Tuning an antibody Fv against a bacterial nucleotidyltransferase

A phenylalanine in a loop between helices was the most distinctive residue at this site on a bacterial nucleotidyltransferase. It sat beside a glycine and a methionine, with acidic helix surfaces nearby. The structures and binding effects described here were inferred by computation, and none was observed in an experiment.

Target sequence: MASNNAKLVKSLDTLKQAMSCFKKADNKNIAFLGVAKAFEIAVEYAWRELKTLVENEGLEVQSPKAAVREAARIGIISKAEYWLDFIDARNAGVHDYFGMTDEEYLKIATEFYKEASKVFISR

Starting antibody: VH: QVQLVESGAEVKKPGSSVKVSCKASGGSVRNHVFSWVRQAPGQGPEWMGGIFPLKDSTKYAPKFQGRVTITADDFAGTVYMELSSLRSEDTAMYYCAKLIFLKLRYNLGVWGKGTTVTVSS VL: QSVLTQPPSVSAAPGQKVTISCSGSSSDDGGRARSWYQQLPGTAPKLLIYDNDERPSGIPDRFSGSKSGTSATLGITGLQTGDEADYYCGTYHMSSSNPFVFGGGTKLTVL

Co-folded model of the target and the binder:
Amino acid sequence: MASNNAKLVKSLDTLKQAMSCFKKADNKNIAFLGVAKAFEIAVEYAWRELKTLVENEGLEVQSPKAAVREAARIGIISKAEYWLDFIDARNAGVHDYFGMTDEEYLKIATEFYKEASKVFISR
Amino acid sequence: QVQLVESGAEVKKPGSSVKVSCKASGGSVRNHVFSWVRQAPGQGPEWMGGIFPLKDSTKYAPKFQGRVTITADDFAGTVYMELSSLRSEDTAMYYCAKLIFLKLRYNLGVWGKGTTVTVSS
Amino acid sequence: QSVLTQPPSVSAAPGQKVTISCSGSSSDDGGRARSWYQQLPGTAPKLLIYDNDERPSGIPDRFSGSKSGTSATLGITGLQTGDEADYYCGTYHMSSSNPFVFGGGTKLTVL
């Protein structure tokens, strides 16, 4: 089901562009900050849209992780555990996450874009 | 594969401190994430804290916050853990471990052989 | 205490199959992917299973993992006396103040 949430769709497009710019960038450190911020914004819009979709089915959810679990249970998304990882990576943030290299964060952002596109972008 | 070797076993008095080293066979620790994990006799592993030298980043489990300090010396290829105000319940095997990122998550993929710290009067 | 619950011990004869359970006590920890570690007597733990069911290079396929809901299972077939060890399940939570959580462990005896 394609999403009518224009902010979400735009945030995913911005993330795609940020990742493309990172691949081409001479200064990977600065380009990475763009990917990180675009990822955080897109994850925020994505879980709020999952909450809306879950609540349209008559369920009530109060947190990002509850929205993910219920969305998976009713079949809106697959790979629930990956979506929990996306939430964790957003919550850790650039200044607060421990142990993650920029390349590893990029792998998470790339997988998020792929999974979110399956759910929110019409083919 | 990186090999990790902790310094030798130590016997300490209550109230003192211990500093354990962990040398990485590759000679550099800057680009890797390391943790310290302890295991008291007959118990499961317990994560104490970790360090990512490249980002000058450390994290400590709340149980050890204020007593543990983890540092790295990339020139020496070594990671250190210092535990202060030792008590008898700190008697354990102490391991350094290198984190490995697999399928979007970290795992404790490479472990040192461990070193014993015994705290007794 | 551990938020991951394992039976304290299991046993089986050589050549048989055994399973070891690992249940999460909360939807946050229980919903996360499981890892398993093997600790042979006198040695450090070794990563045995990650991402619920993946084996690192060098781990034979008689070791398997699965997860349903908040409950995970390590399976070992064709038991050998060298499999006598403690087995720990674990999770990783990136944004937690304690990102690595372990179960209490299960002692496997091969009789």
């Amino acid at each position: 089901m394609a999403s009518n949430n224009a902010k979400l769709v735009k945030s995913l497009d911005t993330l795609k562009q940020a990742m493309s710019c990172f691949k081409k960038a001479d200064n990977k450190n600065i380009a990475f900050l763009g990917v990180a911020k675009a990822f955080e914004i897109a994850v925020e819009y994505a879980w709020r849209e999952l909450k809306t979709l879950v609540e349209n089915e008559g369920l009530e959810v109060q947190s990002p992780k509850a929205a993910v679990r219920e969305a998976a249970r009713i079949g809106i998304i697959s790979k629930a555990e990956y979506w929990l990882d996306f939430i964790d990576a957003r919550n850790a943030g650039v200044h607060d996450y421990f142990g993650m290299t920029d390349e590893e964060y990029l792998k998470i952002a790339t997988e998020f874009y792929k999974e979110a596109s399956k759910v929110f972008i019409s083919r | 594969q990186v090999q990790l070797v902790e310094s030798g076993a130590e016997v300490k008095k209550p109230g003192s401190s211990v500093k354990v080293s962990c040398k990485a066979s590759g000679g550099s620790v800057r680009n890797h994430v390391f943790s310290w994990v302890r295991q008291a006799p007959g118990q499961g592993p317990e994560w104490m804290g970790g360090i990512f030298p490249l980002k000058d980043s450390t994290k400590y489990a709340p149980k050890f916050q204020g007593r543990v300090t983890i540092t790295a010396d990339d020139f020496a290829g070594t990671v250190y853990m210092e535990l202060s105000s030792l008590r008898s319940e700190d008697t354990a095997m102490y391991y350094c471990a290198k984190l490995i990122f697999l399928k979007l998550r970290y795992n404790l993929g490479v472990w040192g052989k461990g070193t014993t710290v015994t705290v007794s009067s | 205490q551990s938020v991951l619950t394992q039976p304290p011990s299991v046993s089986a004869a050589p050549g048989q199959k055994v399973t070891i359970s690992c249940s999460g006590s909360s939807s946050d920890d229980g919903g996360r992917a499981r890892s398993w570690y093997q600790q042979l007597p006198g040695t450090a733990p070794k990563l045995l299973i990650y991402d619920n069911d993946e084996r690192p290079s060098g781990i034979p396929d008689r070791f398997s993992g699965s997860k349903s809901g908040t409950s995970a299972t390590l399976g070992i077939t064709g038991l050998q006396t060298g499999d006598e060890a403690d087995y720990y399940c674990g999770t990783y939570h990136m944004s937690s103040s304690n990102p690595f959580v372990f179960g209490g462990g299960t002692k496997l005896t091969v009789l």

Numbering runs sequentially along each chain and follows no antibody scheme. The starting design served as the current lead until a variant beat it.

The first round made heavy-chain F52->L in CDR-H2, where the phenylalanine lay against target G99, M100 and T101. Predicted engagement with the target remained steady, so the change was not kept. Leucine reached G99 and T101 but lost M100, and light-chain H93 lost its hydrogen bond to target K65. An aromatic ring was apparently dispensable here.

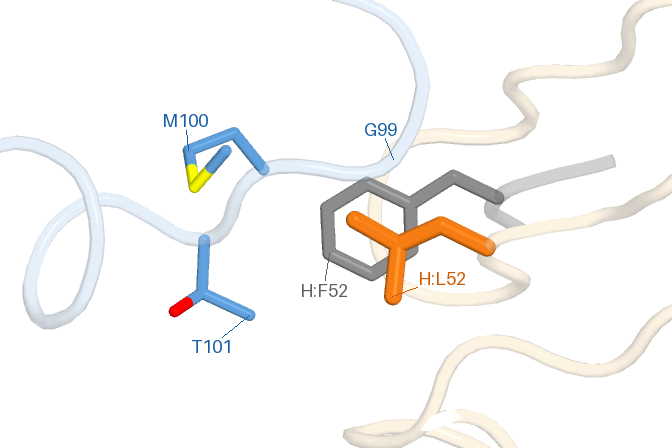
Heavy-chain F52->L beside target G99, M100 and T101, with the old side chain in gray, the new one in orange and target residues in blue. In every panel, a dashed line is a polar contact in that particular model; only those that persist from model to model count as bonds in the text.

Next came heavy-chain S57->F, at a CDR-H2 serine that only grazed target Y97 and F98. The swap was predicted to leave an equally good binder and was set aside. The new ring did settle against F98, but that extra contact evidently added little.

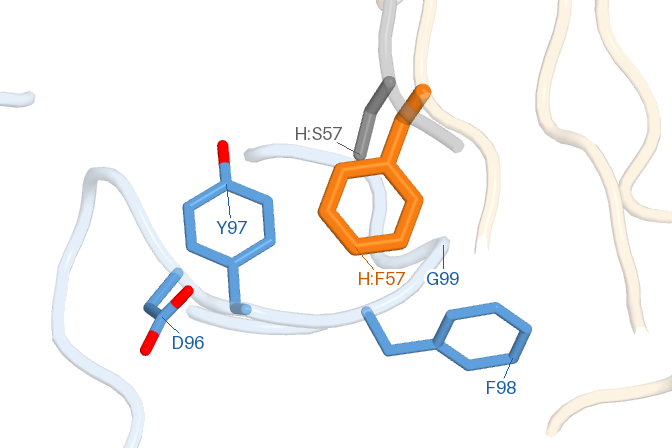
Heavy-chain S57->F near target Y97, F98 and G99.

Heavy-chain I51->M altered another CDR-H2 residue at the fringe of target F98. All told, the modelled variant bound no differently, and I51 stayed. Methionine was just as marginal a contact, which probably explained the tie.

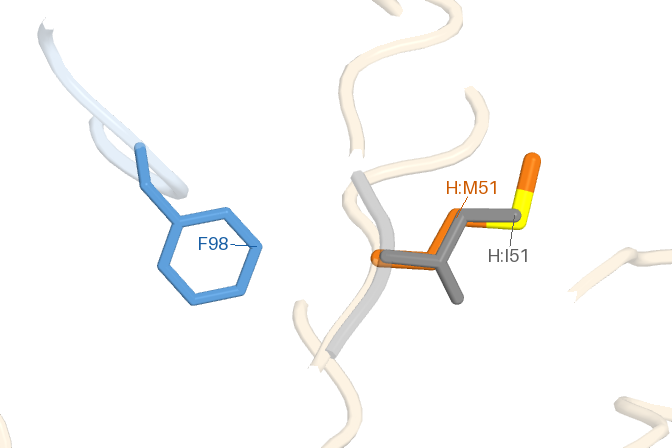
Heavy-chain I51->M near target F98.

The following round paired heavy-chain H32->N in CDR-H1 with light-chain P56->L in CDR-L2, both at positions without lasting target contact. The pair was predicted to be on par with the current lead, and neither was retained. The replacements also stayed clear of the target.

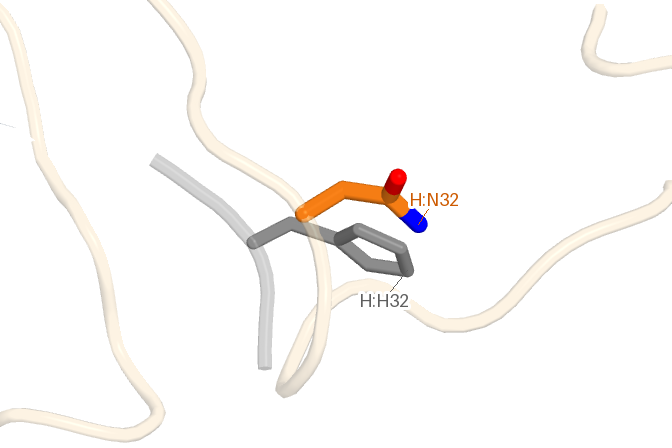
Heavy-chain H32->N, with no target residue close enough to draw.

Heavy-chain F52->I returned to the ring that covered target G99, M100 and T101. Predicted binding was impaired, and F52 stayed. Isoleucine touched F98, G99 and M100, and heavy-chain K59 picked up target Y97. However, heavy-chain V33 and Y106 both lost contact with G99, including the tyrosine's hydrogen bond to its backbone. Since leucine had been tolerated, isoleucine's branching close to the main chain may have disturbed the fit around this loop.

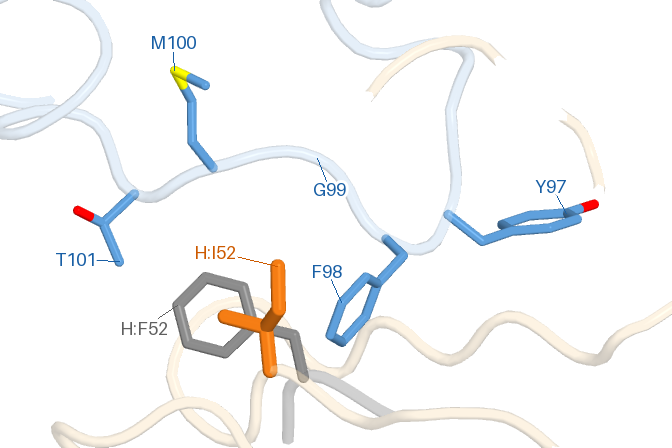
Heavy-chain F52->I against the target loop from Y97 to T101.

Heavy-chain S57->P came together with light-chain D51->G in CDR-L2. The serine had brushed target Y97 and F98, and the aspartate had brushed target Y82. Predicted engagement faded, so both were discarded. Neither new residue held a target contact, though heavy-chain K59 gained one with Y97. Proline restricts a backbone and glycine loosens it, so either could have unsettled its loop.

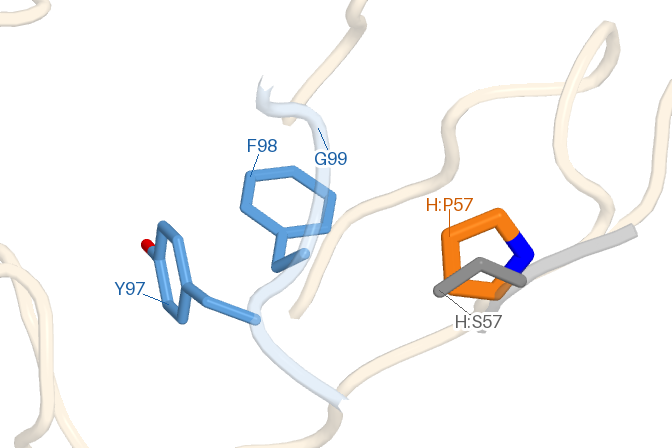
Heavy-chain S57->P near target Y97, F98 and G99.

Light-chain A33->P replaced a CDR-L1 alanine that rested against target E81. The swap was expected to give a weaker binder and was dropped. Proline hardly reached E81, and a new hydrogen bond from heavy-chain R105 to the E81 backbone did not compensate. The rigid ring may have suited this loop poorly.

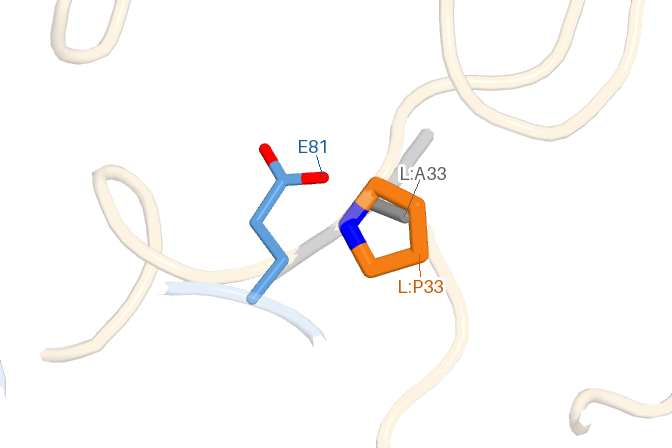
Heavy-chain A33 aside, this is light-chain A33->P beside target E81.

Heavy-chain R105->H changed a CDR-H3 arginine that lay along target D85 and formed a salt bridge with it. Overall, the variant was computed to bind no differently, and R105 remained. Histidine hydrogen-bonded to D85, suggesting that a polar partner could stand in for a full charge. Heavy-chain L104 traded target K107 for F86, and light-chain H93 lost its bond to target K65.

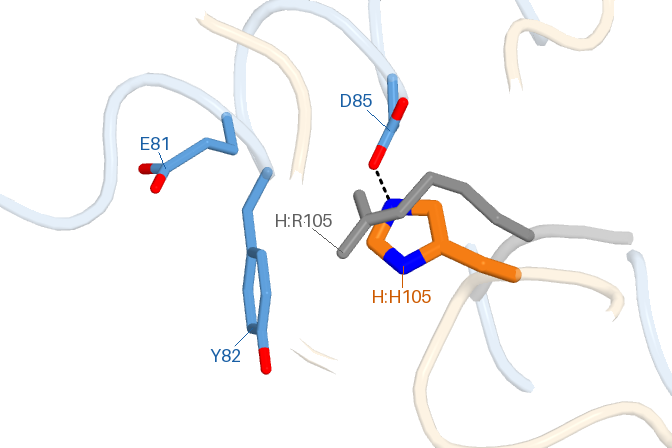
Heavy-chain R105->H with target E81, Y82 and D85.

The next round combined heavy-chain V33->T in CDR-H1 with heavy-chain Y106->H in CDR-H3. The valine had touched target F98 and G99. The tyrosine had contacted target G99, M100 and E104, hydrogen-bonding to the G99 backbone and to E104. The prediction was a better binder, and this pair became the current lead. Threonine preserved valine's contacts and added a hydrogen bond to the G99 backbone, while histidine kept the tyrosine's hydrogen bonds with less packing against E104. Glycine leaves its backbone accessible, so a hydroxyl on a valine-sized residue plausibly helped, although neither change was tested alone.

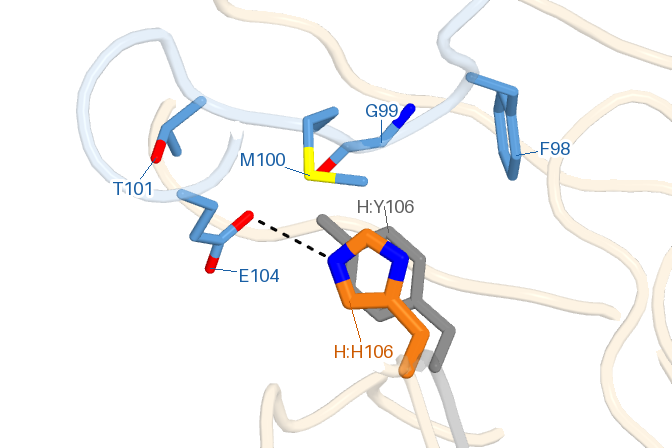
Heavy-chain Y106->H with target G99, M100 and E104.

On that background came light-chain R32->I in CDR-L1 and light-chain S95->L in CDR-L3. The arginine formed salt bridges with target D85 and D88 but sat near the like charge of target K65, and the serine touched target D88 and A92. Predicted binding was preserved, and the pair was not adopted. Leucine kept the serine's contacts, while isoleucine only skimmed target E81. Also lost were the links from light-chain D28 to target K65, light-chain H93 to target D88 and heavy-chain L104 to target K107. Relief of charge repulsion may have offset these losses.

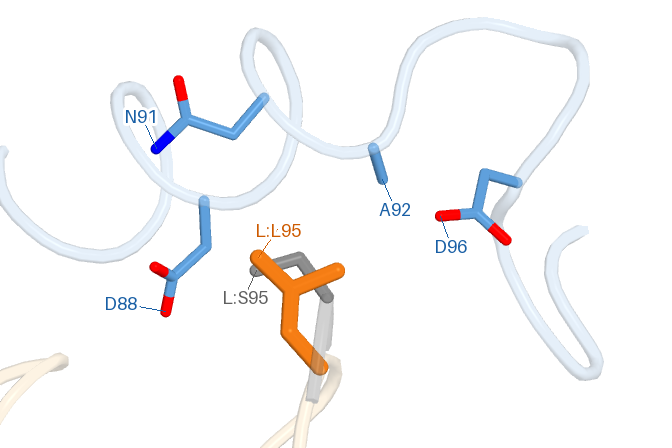
Light-chain S95->L near target D88, N91 and A92.

Heavy-chain F101->L changed a CDR-H3 ring nestled among target M100, E104, K107 and I108. Modelled engagement fell sharply, and F101 stayed. Leucine retained only E104. Heavy-chain H106 lost its hydrogen bond to target E104, light-chain H93 lost its bond to target D88, and light-chain S95 left target A92. The broad ring probably filled a space between loop and helix that leucine could not span, steadying the surrounding contacts too.

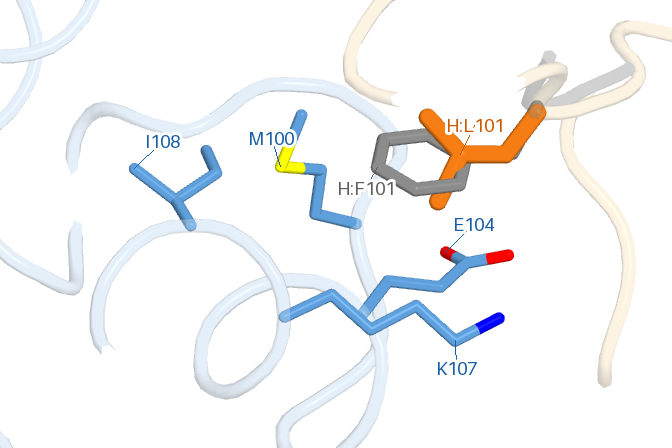
Heavy-chain F101->L among target M100, E104, K107 and I108.

Heavy-chain K59->Q replaced a CDR-H2 lysine lying against target F98. The swap was predicted to yield an equally good binder and was not carried forward. Glutamine kept that contact, so the charge seemed unnecessary. Heavy-chain W47 also reached F98, while light-chain S95 lost target A92.

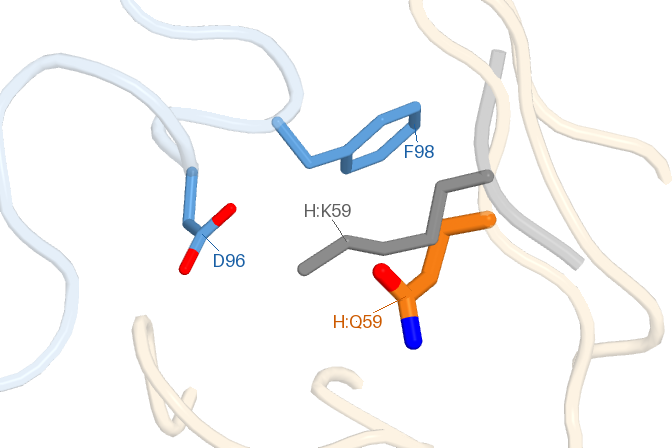
Heavy-chain K59->Q near target D96 and F98.

Heavy-chain T58->I altered the neighbouring threonine, which made only glancing contact with target F98. On balance, computed binding was no different, and T58 remained. Isoleucine grazed target Y97, heavy-chain W47 and S57 met F98, and S57 hydrogen-bonded to its backbone, while light-chain S95 lost target A92. Again, more contact around F98 brought no evident gain.

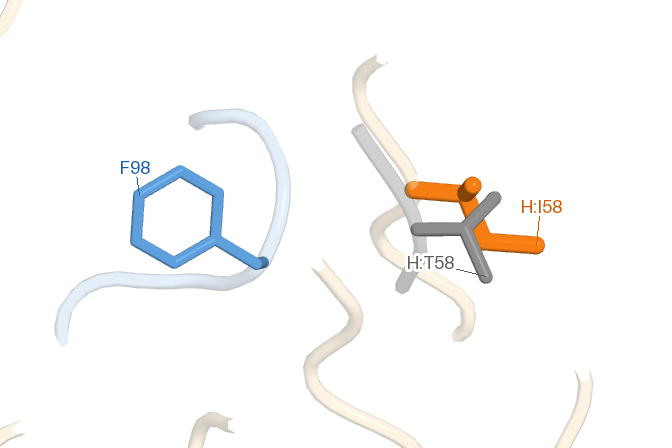
Heavy-chain T58->I near target F98.

Light-chain H93->K changed a CDR-L3 histidine that hydrogen-bonded to target D88 in the current lead. The variant came out as a better predicted binder and became the current lead, carrying heavy-chain T33 and H106 with it. Lysine only brushed D88, light-chain R32 gained contact with target L84, and light-chain S95 lost target A92. These contacts did not clearly explain the gain, though added positive charge near an acidic helix may have helped.

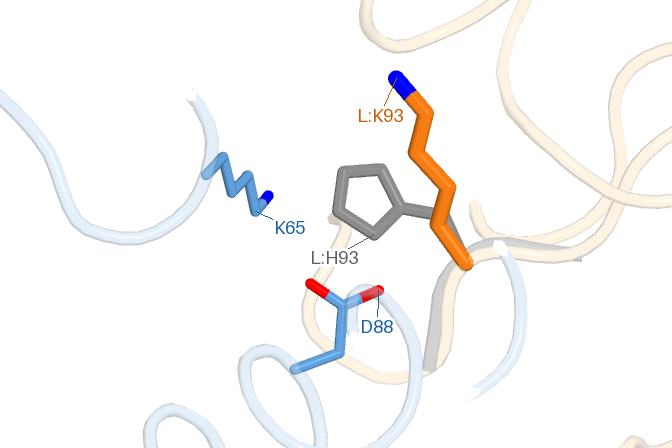
Light-chain H93->K with target K65 and D88.

Heavy-chain T58->I was then tried with light-chain G31->D in CDR-L1. The threonine had been at the edge of target F98, and the glycine at the edge of target E81 and L84. Predicted binding held level, so neither was kept. Isoleucine remained peripheral, while aspartate lay against target R69 and formed a salt bridge. The cost of pulling water away from those charges may have cancelled the benefit.

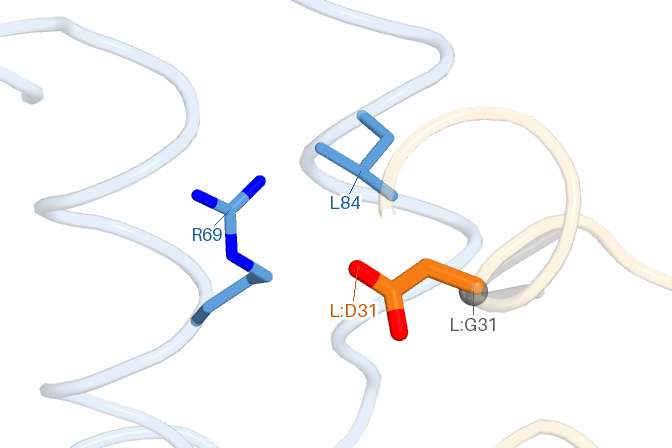
Light-chain G31->D with target R69 and L84.

The best design overall carried heavy-chain V33->T, heavy-chain Y106->H and light-chain H93->K. It was predicted to bind far better than the start, with a confidently modelled interface.

Final antibody: VH: QVQLVESGAEVKKPGSSVKVSCKASGGSVRNHTFSWVRQAPGQGPEWMGGIFPLKDSTKYAPKFQGRVTITADDFAGTVYMELSSLRSEDTAMYYCAKLIFLKLRHNLGVWGKGTTVTVSS VL: QSVLTQPPSVSAAPGQKVTISCSGSSSDDGGRARSWYQQLPGTAPKLLIYDNDERPSGIPDRFSGSKSGTSATLGITGLQTGDEADYYCGTYKMSSSNPFVFGGGTKLTVL

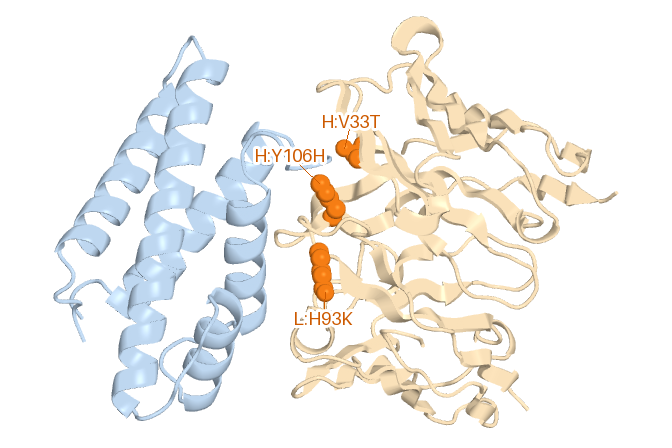
The final complex, with the target in pale blue, the binder in pale orange and the side chains that differ from the start as orange spheres.

For this target, the predictions favored a large aromatic at heavy-chain 101 against target M100, E104, K107 and I108, with heavy-chain L104 covering the adjoining patch around target Y82 and I108. They favored hydrogen-bonding partners for the target G99 backbone, supplied together by heavy-chain T33 and H106, and phenylalanine or leucine at heavy-chain 52. Along the acidic helix, target D85 accepted arginine or histidine at heavy-chain 105, and lysine was preferred to histidine at light-chain 93, near target D88. The predictions argued against shrinking heavy-chain F101 to leucine, isoleucine at heavy-chain 52, proline at light-chain 33, and the combination of heavy-chain S57->P with light-chain D51->G. Extra bulk around target F98 offered no predicted advantage.